The target is an ArsR family transcriptional regulator from Thermovirga.

Target sequence: MICYNDNKNYERKVEILKAMAHPVRLAILEKLRAGDMCACVIADMFESDRTTVSKHLAILKKAGLVDDIKEGRNIIYHLKMPCILDVMPCIEKVINQERERKCCSSGSE

Starting nanobody, numbered sequentially along the chain: QVQLQESGGGLVQAGGSLRLSCAASGSISGYDAMTWYRQAPGKQREWVATMLSDGRTYYASSVEGRFTLSRDNAKNTVYLQMNSLKPEDTAVYYCNLWEPYDHYWGQGTQVTVSS

Backbone model:
Amino acid sequence: MICYNDNKNYERKVEILKAMAHPVRLAILEKLRAGDMCACVIADMFESDRTTVSKHLAILKKAGLVDDIKEGRNIIYHLKMPCILDVMPCIEKVINQERERKCCSSGSE
Amino acid sequence: QVQLQESGGGLVQAGGSLRLSCAASGSISGYDAMTWYRQAPGKQREWVATMLSDGRTYYASSVEGRFTLSRDNAKNTVYLQMNSLKPEDTAVYYCNLWEPYDHYWGQGTQVTVSS
């Protein structure tokens, strides 16, 4: 690899984060953290989404977050780096903090 | 709030059969699929089979031809008929209910296949 280390990698980090920044793509990643899954099942679960699931899977694959293998008639998707979802509990804490402030401020203060 | 309860696990000899049930308590509306996963000790959780809300079924290659999904819509229950069981099918089997942006898990049921 490169001997001079561009250890910031912000453009690459942003590419990965942008690939995750969609409700359907986050849901796909979380479902794949549960286990590998056939593309056909994923596609049917999000059938009503305006963006086709194949587009979402392609975005995730291009960013390196998932890979796929052919197994018989099925294309099986795999989440390559499950740890990428470890940020989600921290995001939930931010959401819950907003709810806690709402509850406290509904009274006087 | 949906709760899932698996049942039907147990000890069986190789070549035998078991039927697992996944029953959802409460009202279910708007889910996409019910999925069986399994996890053997020291291994990652593995996809086994999925039944979509419209009744279509999908199976992992390791179980295709041996396992069959069915359901009773009146009981909100999905069944996994497991035939020709092998020792490598030994695992805790988990039922999972998929929604577009969330999912629910049962507590699991142990299946042990002795040689």
């Amino acid at each position: 690899m490169i001997c001079y280390n561009d250890n910031k990698n912000y453009e690459r980090k942003v590419e990965i984060l942008k690939a995750m920044a969609h409700p359907v793509r986050l849901a796909i990643l979380e479902k794949l953290r549960a286990g590998d899954m056939c593309a056909c099942v994923i596609a049917d679960m999000f059938e009503s989404d305006r963006t086709t699931v194949s587009k979402h899977l392609a975005i995730l694959k291009k960013a390196g977050l998932v890979d796929d293998i052919k197994e018989g008639r099925n294309i099986i998707y795999h989440l390559k780096m499950p740890c990428i979802l470890d940020v989600m509990p921290c995001i939930e804490k931010v959401i819950n903090q907003e709810r806690e402030r709402k509850c406290c401020s509904s009274g006087s203060e | 709030q949906v709760q899932l309860q698996e049942s039907g696990g147990g000890l069986v000899q190789a070549g035998g059969s078991l039927r697992l049930s996944c029953a959802a308590s409460g009202s279910i509306s708007g889910y996409d699929a019910m999925t069986w996963y399994r996890q053997a000790p020291g291994k990652q959780r593995e996809w086994v089979a999925t039944m979509l809300s419209d009744g279509r079924t999908y199976y992992a290659s390791s179980v295709e031809g041996r396992f069959t999904l069915s359901r009773d819509n009146a009981k909100n229950t999905v069944y996994l008929q497991m035939n020709s069981l092998k020792p490598e099918d030994t695992a805790v089997y988990y039922c999972n209910l998929w929604e577009p942006y969330d999912h629910y898990w049962g507590q699991g049921t142990q299946v042990t296949v002795s040689s």

All structures and binding outcomes here are computer predictions, not measurements.

## Trial 1: position 100

The binder's Pro100, in CDR3, has no lasting contact with the target. What does Pro100Leu do to binding?

Computed binding goes up, and this becomes the best design so far. Leu100 grazes the target's Ala27 and Phe46. Elsewhere, the binder's Trp98 meets target Glu30, and binder Arg45 hydrogen-bonds to the backbone of target Ala34. Since leucine's own contacts are light, removing proline's constraint here may help by letting the loop settle.

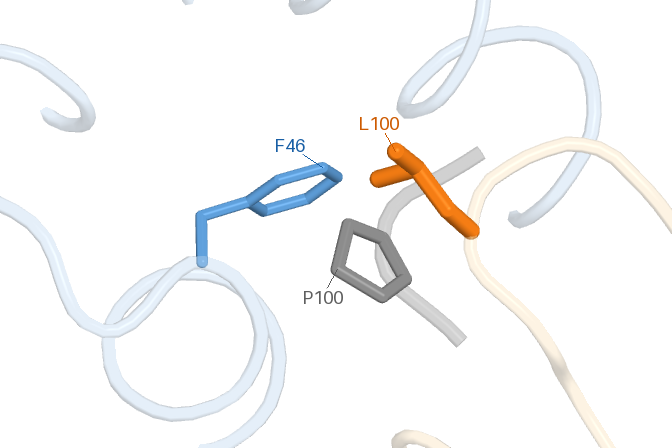
Pro100Leu near target Phe46, with the old side chain in gray, the new one in orange and the target in blue. Each close-up shows one of several predicted models, with close polar atoms joined by dashes; the text goes by what most predictions agree on, which may be fewer bonds.

## Trial 2: position 58

In CDR2, the binder's Tyr58 rests against the target's Cys40 and Val41 and hydrogen-bonds to its Asp44. How does Tyr58Ala fare?

It is predicted to weaken binding greatly, so Tyr58 stays. No reliable bound arrangement emerges. Alanine offers neither a ring nor a polar group, and losing both probably removes an anchor on this target helix.

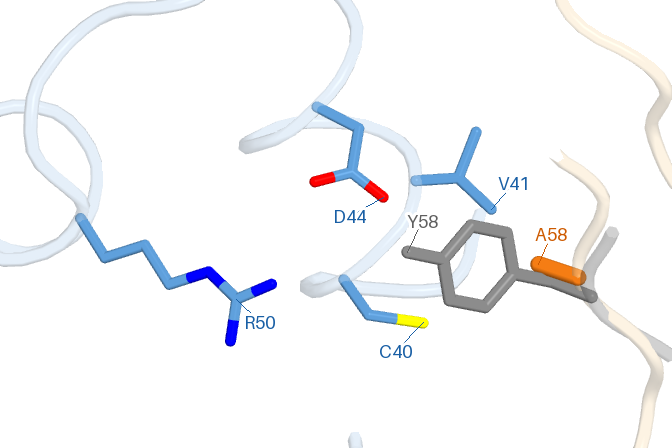
Tyr58Ala with target Cys40, Val41, Asp44 and Arg50.

## Trial 3: position 58

Tyr58Phe keeps the ring that lies against target Cys40 and Val41 but removes the hydroxyl that bonds to Asp44. What follows?

The replacement is expected to reduce affinity, though less severely than alanine, and is dropped. The complex is again too uncertain for contacts to be read. The comparison suggests that a ring helps, but that Asp44 also needs a polar partner at this position.

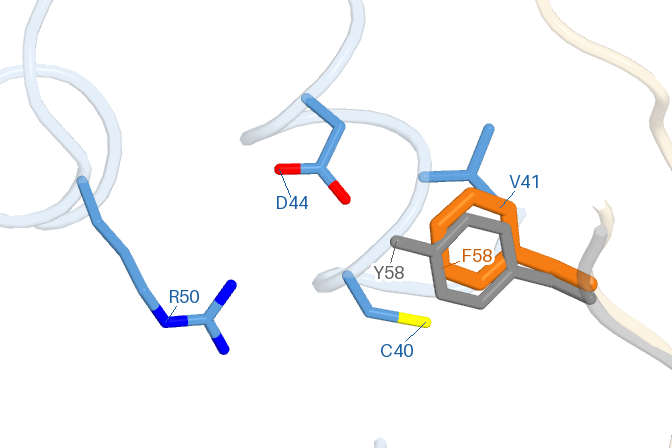
Tyr58Phe with target Cys40, Val41, Asp44 and Arg50.

## Trial 4: position 58

Tyr58His puts a smaller, nitrogen-containing ring where tyrosine meets target Cys40, Val41 and Asp44. How does binding respond?

Histidine is predicted to strengthen binding and joins the best design so far. It preserves the packing and the hydrogen bond to Asp44. Binder Trp47 now reaches target Val41, and binder Leu52 reaches target Met45. Binder Ser61 trades its contact with target Glu71 for a hydrogen bond to Asn74, while binder Arg45 loses its bond to Ala34. A compact polar ring may do tyrosine's jobs while letting its neighbours sit closer.

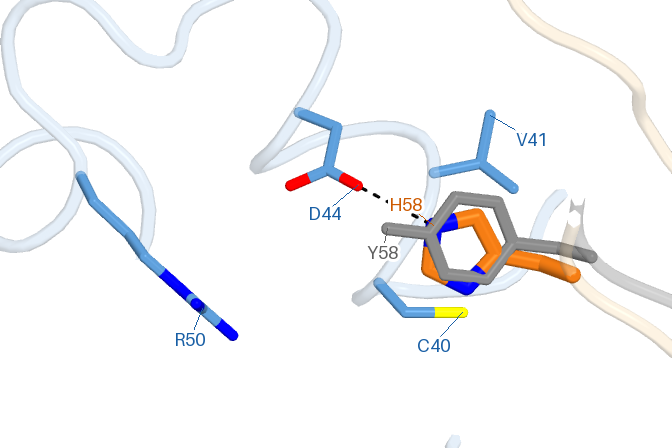
Tyr58His with target Cys40, Val41, Asp44 and Arg50.

## Trial 5: position 29

The binder's Ser29, in CDR1, makes no consistent contact with the target. What is the effect of Ser29Ala?

Computed binding is essentially unchanged, and serine is retained. Ala29 also stays clear of the target, so the hydroxyl seems to matter little to the interface.

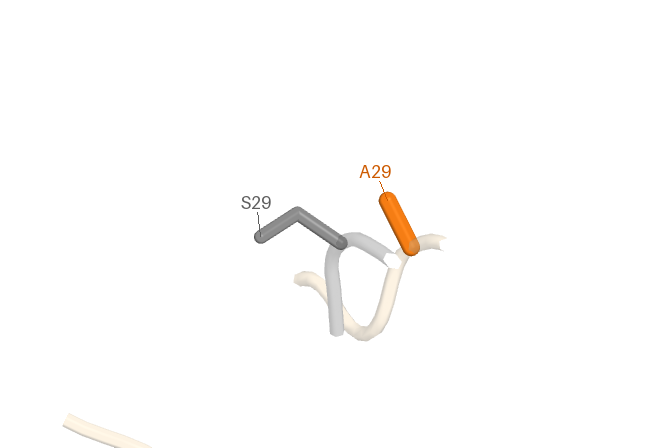
Ser29Ala, with no target residue close enough to be drawn.

## Trial 6: position 56

The binder's Arg56, in CDR2, leans on target Asp44 and forms salt bridges with it and Glu47. What happens with Arg56Lys?

Predicted affinity holds about steady, and Arg56 remains. Lysine only brushes Asp44 and makes neither salt bridge. Those bridges apparently add little, perhaps because water competes well for charged groups at this spot.

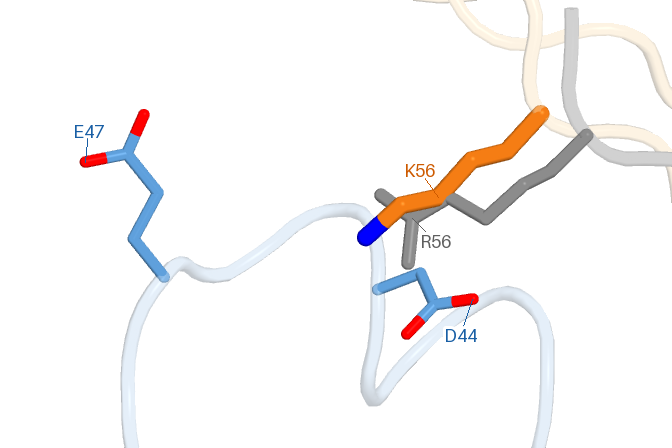
Arg56Lys with target Asp44 and Glu47.

## Trial 7: position 50

The binder's Thr50, in CDR2, sits against target Val41. How does the larger, more hydrophobic side chain of Thr50Ile do?

Computed binding goes down sharply, so threonine is kept. The nanobody cannot be placed on the target with any certainty. Isoleucine might seem a natural partner for valine, but there may be no room for it, or threonine's hydroxyl may support the binder's local structure. This trial cannot separate the two.

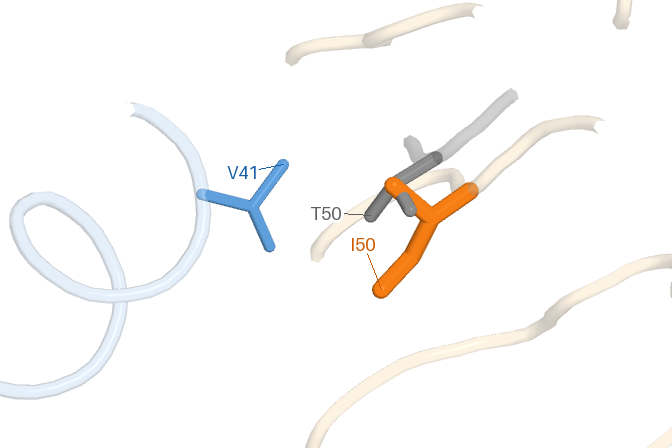
Thr50Ile with target Val41.

## Trial 8: position 33

In CDR1, the binder's Ala33 makes only glancing contact with target Met45. What comes of Ala33Asp?

This replacement is expected to enhance affinity and is carried forward. Asp33 forms a salt bridge with target Lys31, which suggests that the lysine benefits from a polar partner that alanine cannot supply. Binder Arg45 also regains its hydrogen bond to the Ala34 backbone, while binder Trp47 and Tyr101 pick up contacts with target Met37 and Ala27, respectively.

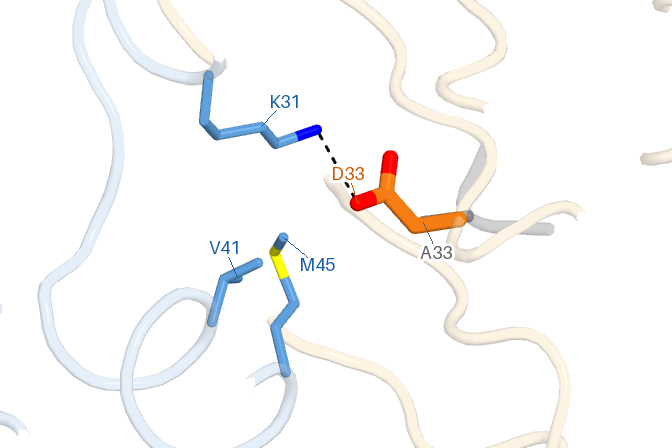
Ala33Asp with target Lys31, Val41 and Met45.

## Trial 9: positions 98 and 101

In CDR3, the binder's Trp98 lies against target Lys31 and Met45, and its Tyr101 against target Ala27. What do Trp98Phe and Tyr101Pro do together?

Computed binding goes up, and both enter the best design so far. Phe98 contacts Glu30 and Lys31, Pro101 contacts Glu30, and binder Leu100 settles onto Ala27 and Glu30. A smaller ring and a stiffer backbone may fit the loop to this helix, where the carbon stretches of glutamate and lysine offer a packing surface. Neither replacement was tried alone, so the credit belongs to the pair.

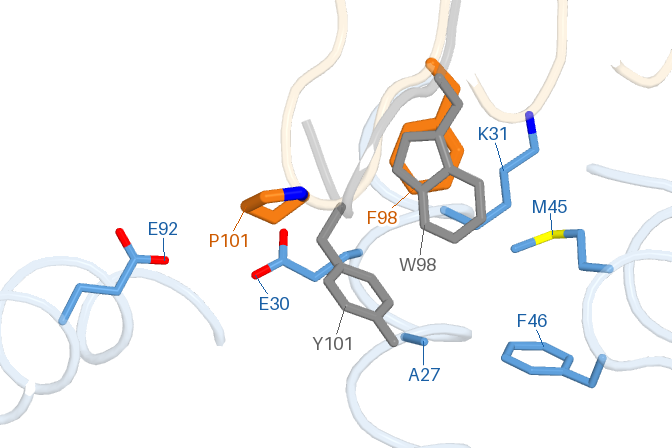
Trp98Phe and Tyr101Pro with target Ala27, Glu30, Lys31, Met45, Phe46 and Glu92.

## Trial 10: position 100

The binder's Leu100 now rests on target Ala27 and Glu30. How does Leu100Trp change things?

Binding is predicted to weaken, and leucine stays. Trp100 contacts Ala27 but not Glu30, and binder Arg56 loses a hydrogen bond to the backbone of target Asp44. The large, rigid ring may be hard to accommodate, nudging the binder out of position.

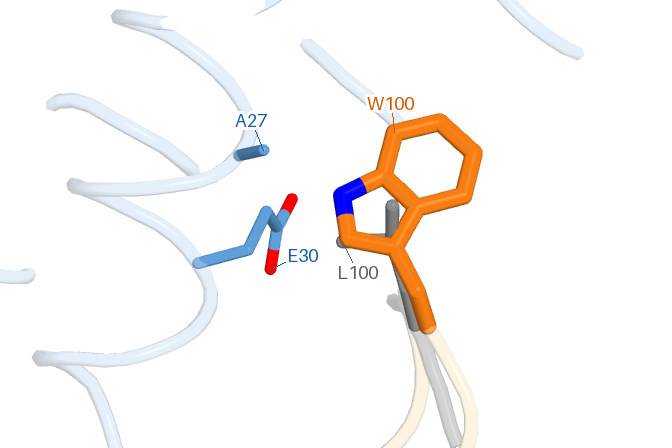
Leu100Trp with target Ala27 and Glu30.

## Trial 11: position 100

Leu100Val shortens the binder side chain that touches target Ala27 and Glu30. What is the result?

Expected affinity is about the same, so the replacement is not adopted. Val100 keeps Ala27 and gives up Glu30, and a close approach between two acids, binder Glu46 and target Glu71, disappears. Since valine loses Glu30 at no evident cost, bulk is the likelier explanation for tryptophan's result.

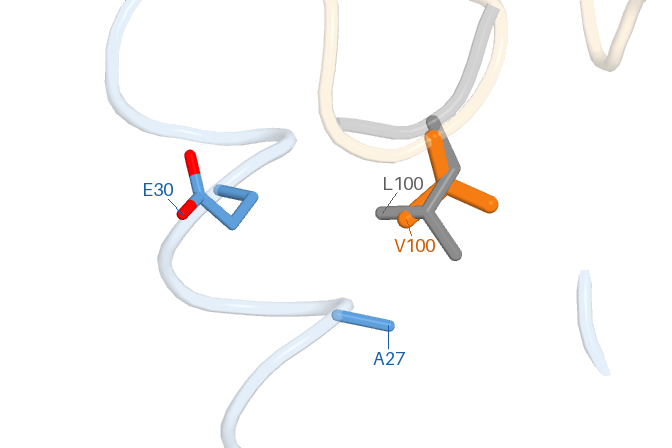
Leu100Val with target Ala27 and Glu30.

## Trial 12: position 33

The binder's Asp33 forms a salt bridge with target Lys31. What does the uncharged replacement Asp33Ser do?

Computed binding hardly moves, and Asp33 is retained. Ser33 hydrogen-bonds to Lys31, and binder Tyr37 gains a hydrogen bond to the backbone of target Gly35. Taken with the alanine comparison, this suggests that a polar partner for Lys31 matters more than a full negative charge.

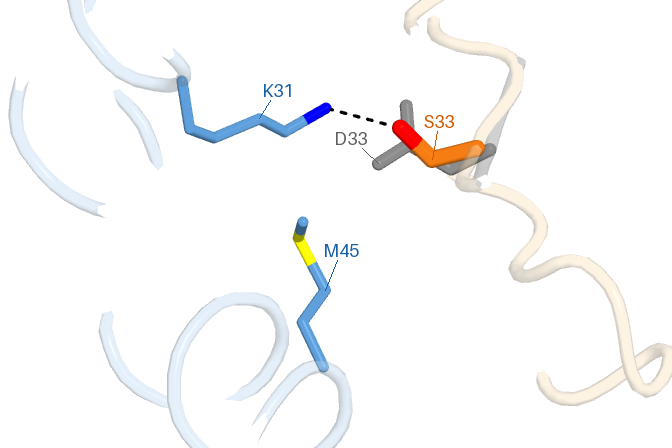
Asp33Ser with target Lys31 and Met45.

## Trial 13: position 56

The binder's Arg56 rests against target Asp44, hydrogen-bonds to its backbone, and forms salt bridges with Asp44 and Glu47. How does Arg56Ala compare?

There is no appreciable change in predicted affinity, and arginine stays. Alanine keeps only a faint contact with Asp44. As with lysine, the salt bridges prove dispensable in the prediction, a reminder that a well-connected residue need not contribute much.

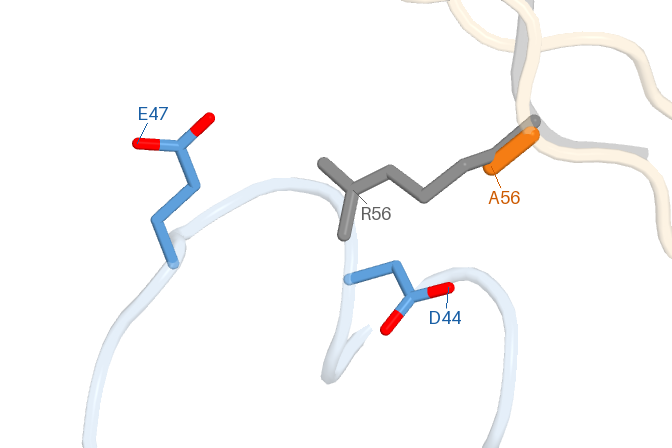
Arg56Ala with target Asp44 and Glu47.

## Trial 14: position 59

The binder's Tyr59, in CDR2, just skims target Asn74. What does Tyr59His bring?

Computed binding stays level, so Tyr59 is kept. Histidine touches Asn74 just as lightly, and a salt bridge between binder Glu64 and target Arg73 is lost without a clear penalty. Both contacts are probably peripheral.

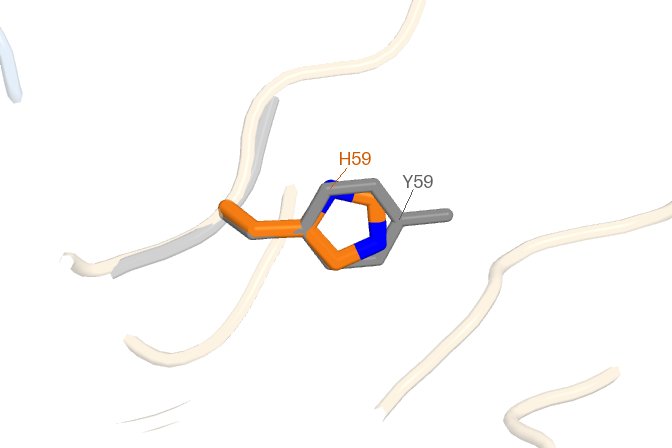
Tyr59His, with no target residue close enough to be drawn.

## Trial 15: position 100

Leu100Arg puts a long, positive side chain where the binder's leucine meets target Ala27 and Glu30. How does it fare?

The predicted effect on binding is negligible, and leucine remains. Arg100 leaves both contacts and hydrogen-bonds to the backbone of target Met45, while binder Glu46 is no longer close to target Glu71. These changes may offset the lost packing. Unlike tryptophan, flexible arginine can presumably bend toward free space.

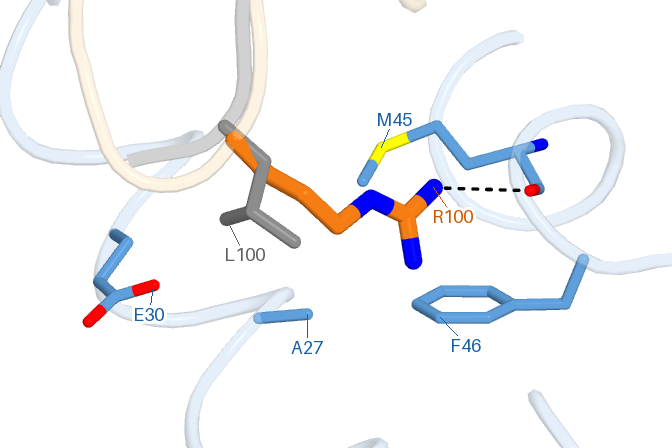
Leu100Arg with target Ala27, Glu30, Met45 and Phe46.

## Trial 16: position 101

The binder's Pro101 lies against target Glu30. What happens with Pro101Leu?

Computed binding goes down, and proline is kept. Leu101 contacts target Ala27 instead, while binder Leu100 loses its own contact there. Binder Glu64 loses its salt bridge with target Arg73, and the like charges of binder Glu46 and target Glu71 separate. Proline probably holds CDR3 in a shape that suits this helix.

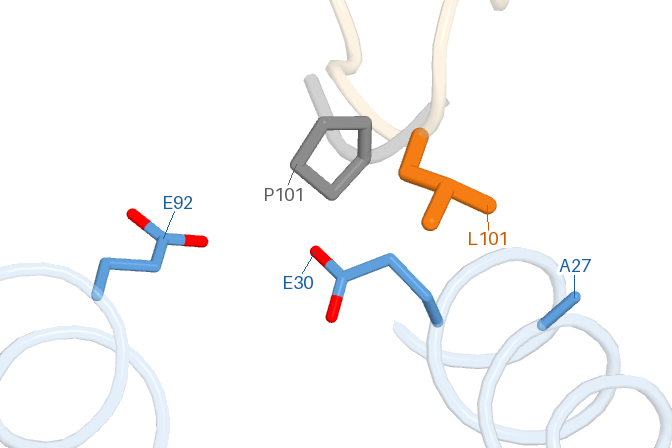
Pro101Leu with target Ala27, Glu30 and Glu92.

## The best design

The best design overall comes from trial 9 and carries Ala33Asp, Tyr58His, Trp98Phe, Pro100Leu and Tyr101Pro. It is predicted to bind far more strongly than the starting nanobody, and its interface is modelled with confidence.

Final sequence: QVQLQESGGGLVQAGGSLRLSCAASGSISGYDDMTWYRQAPGKQREWVATMLSDGRTHYASSVEGRFTLSRDNAKNTVYLQMNSLKPEDTAVYYCNLFELPDHYWGQGTQVTVSS

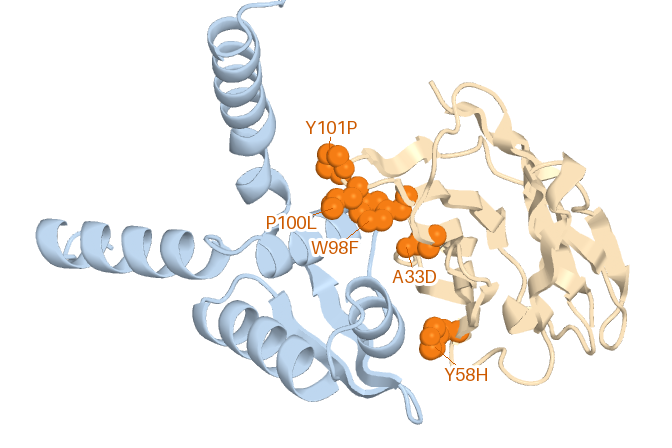
The final complex, with the target in pale blue, the binder in pale orange and the side chains that differ from the start as orange spheres.

## What this target wants

At the target's Cys40, Val41 and Asp44, the predictions favor a ring that can also hydrogen-bond at binder position 58, with histidine ahead of tyrosine. Beside it, they favor keeping the small Thr50 against Val41.

Along the helix bearing target Ala27, Glu30 and Lys31, they favor a small polar residue, aspartate or serine, at binder position 33, and Phe98 together with Pro101 in CDR3. Leucine, valine and arginine serve about equally at position 100. The binder's framework residues Tyr37, Arg45, Trp47 and Trp105 add contacts across target Ala34 to Cys38, though none was varied. Binder positions 29, 56 and 59 tolerate the replacements tried.

The predictions argue most strongly against alanine at binder position 58 and isoleucine at 50. They also disfavor phenylalanine at 58, alanine at 33, proline or tryptophan at 100, and leucine at 101.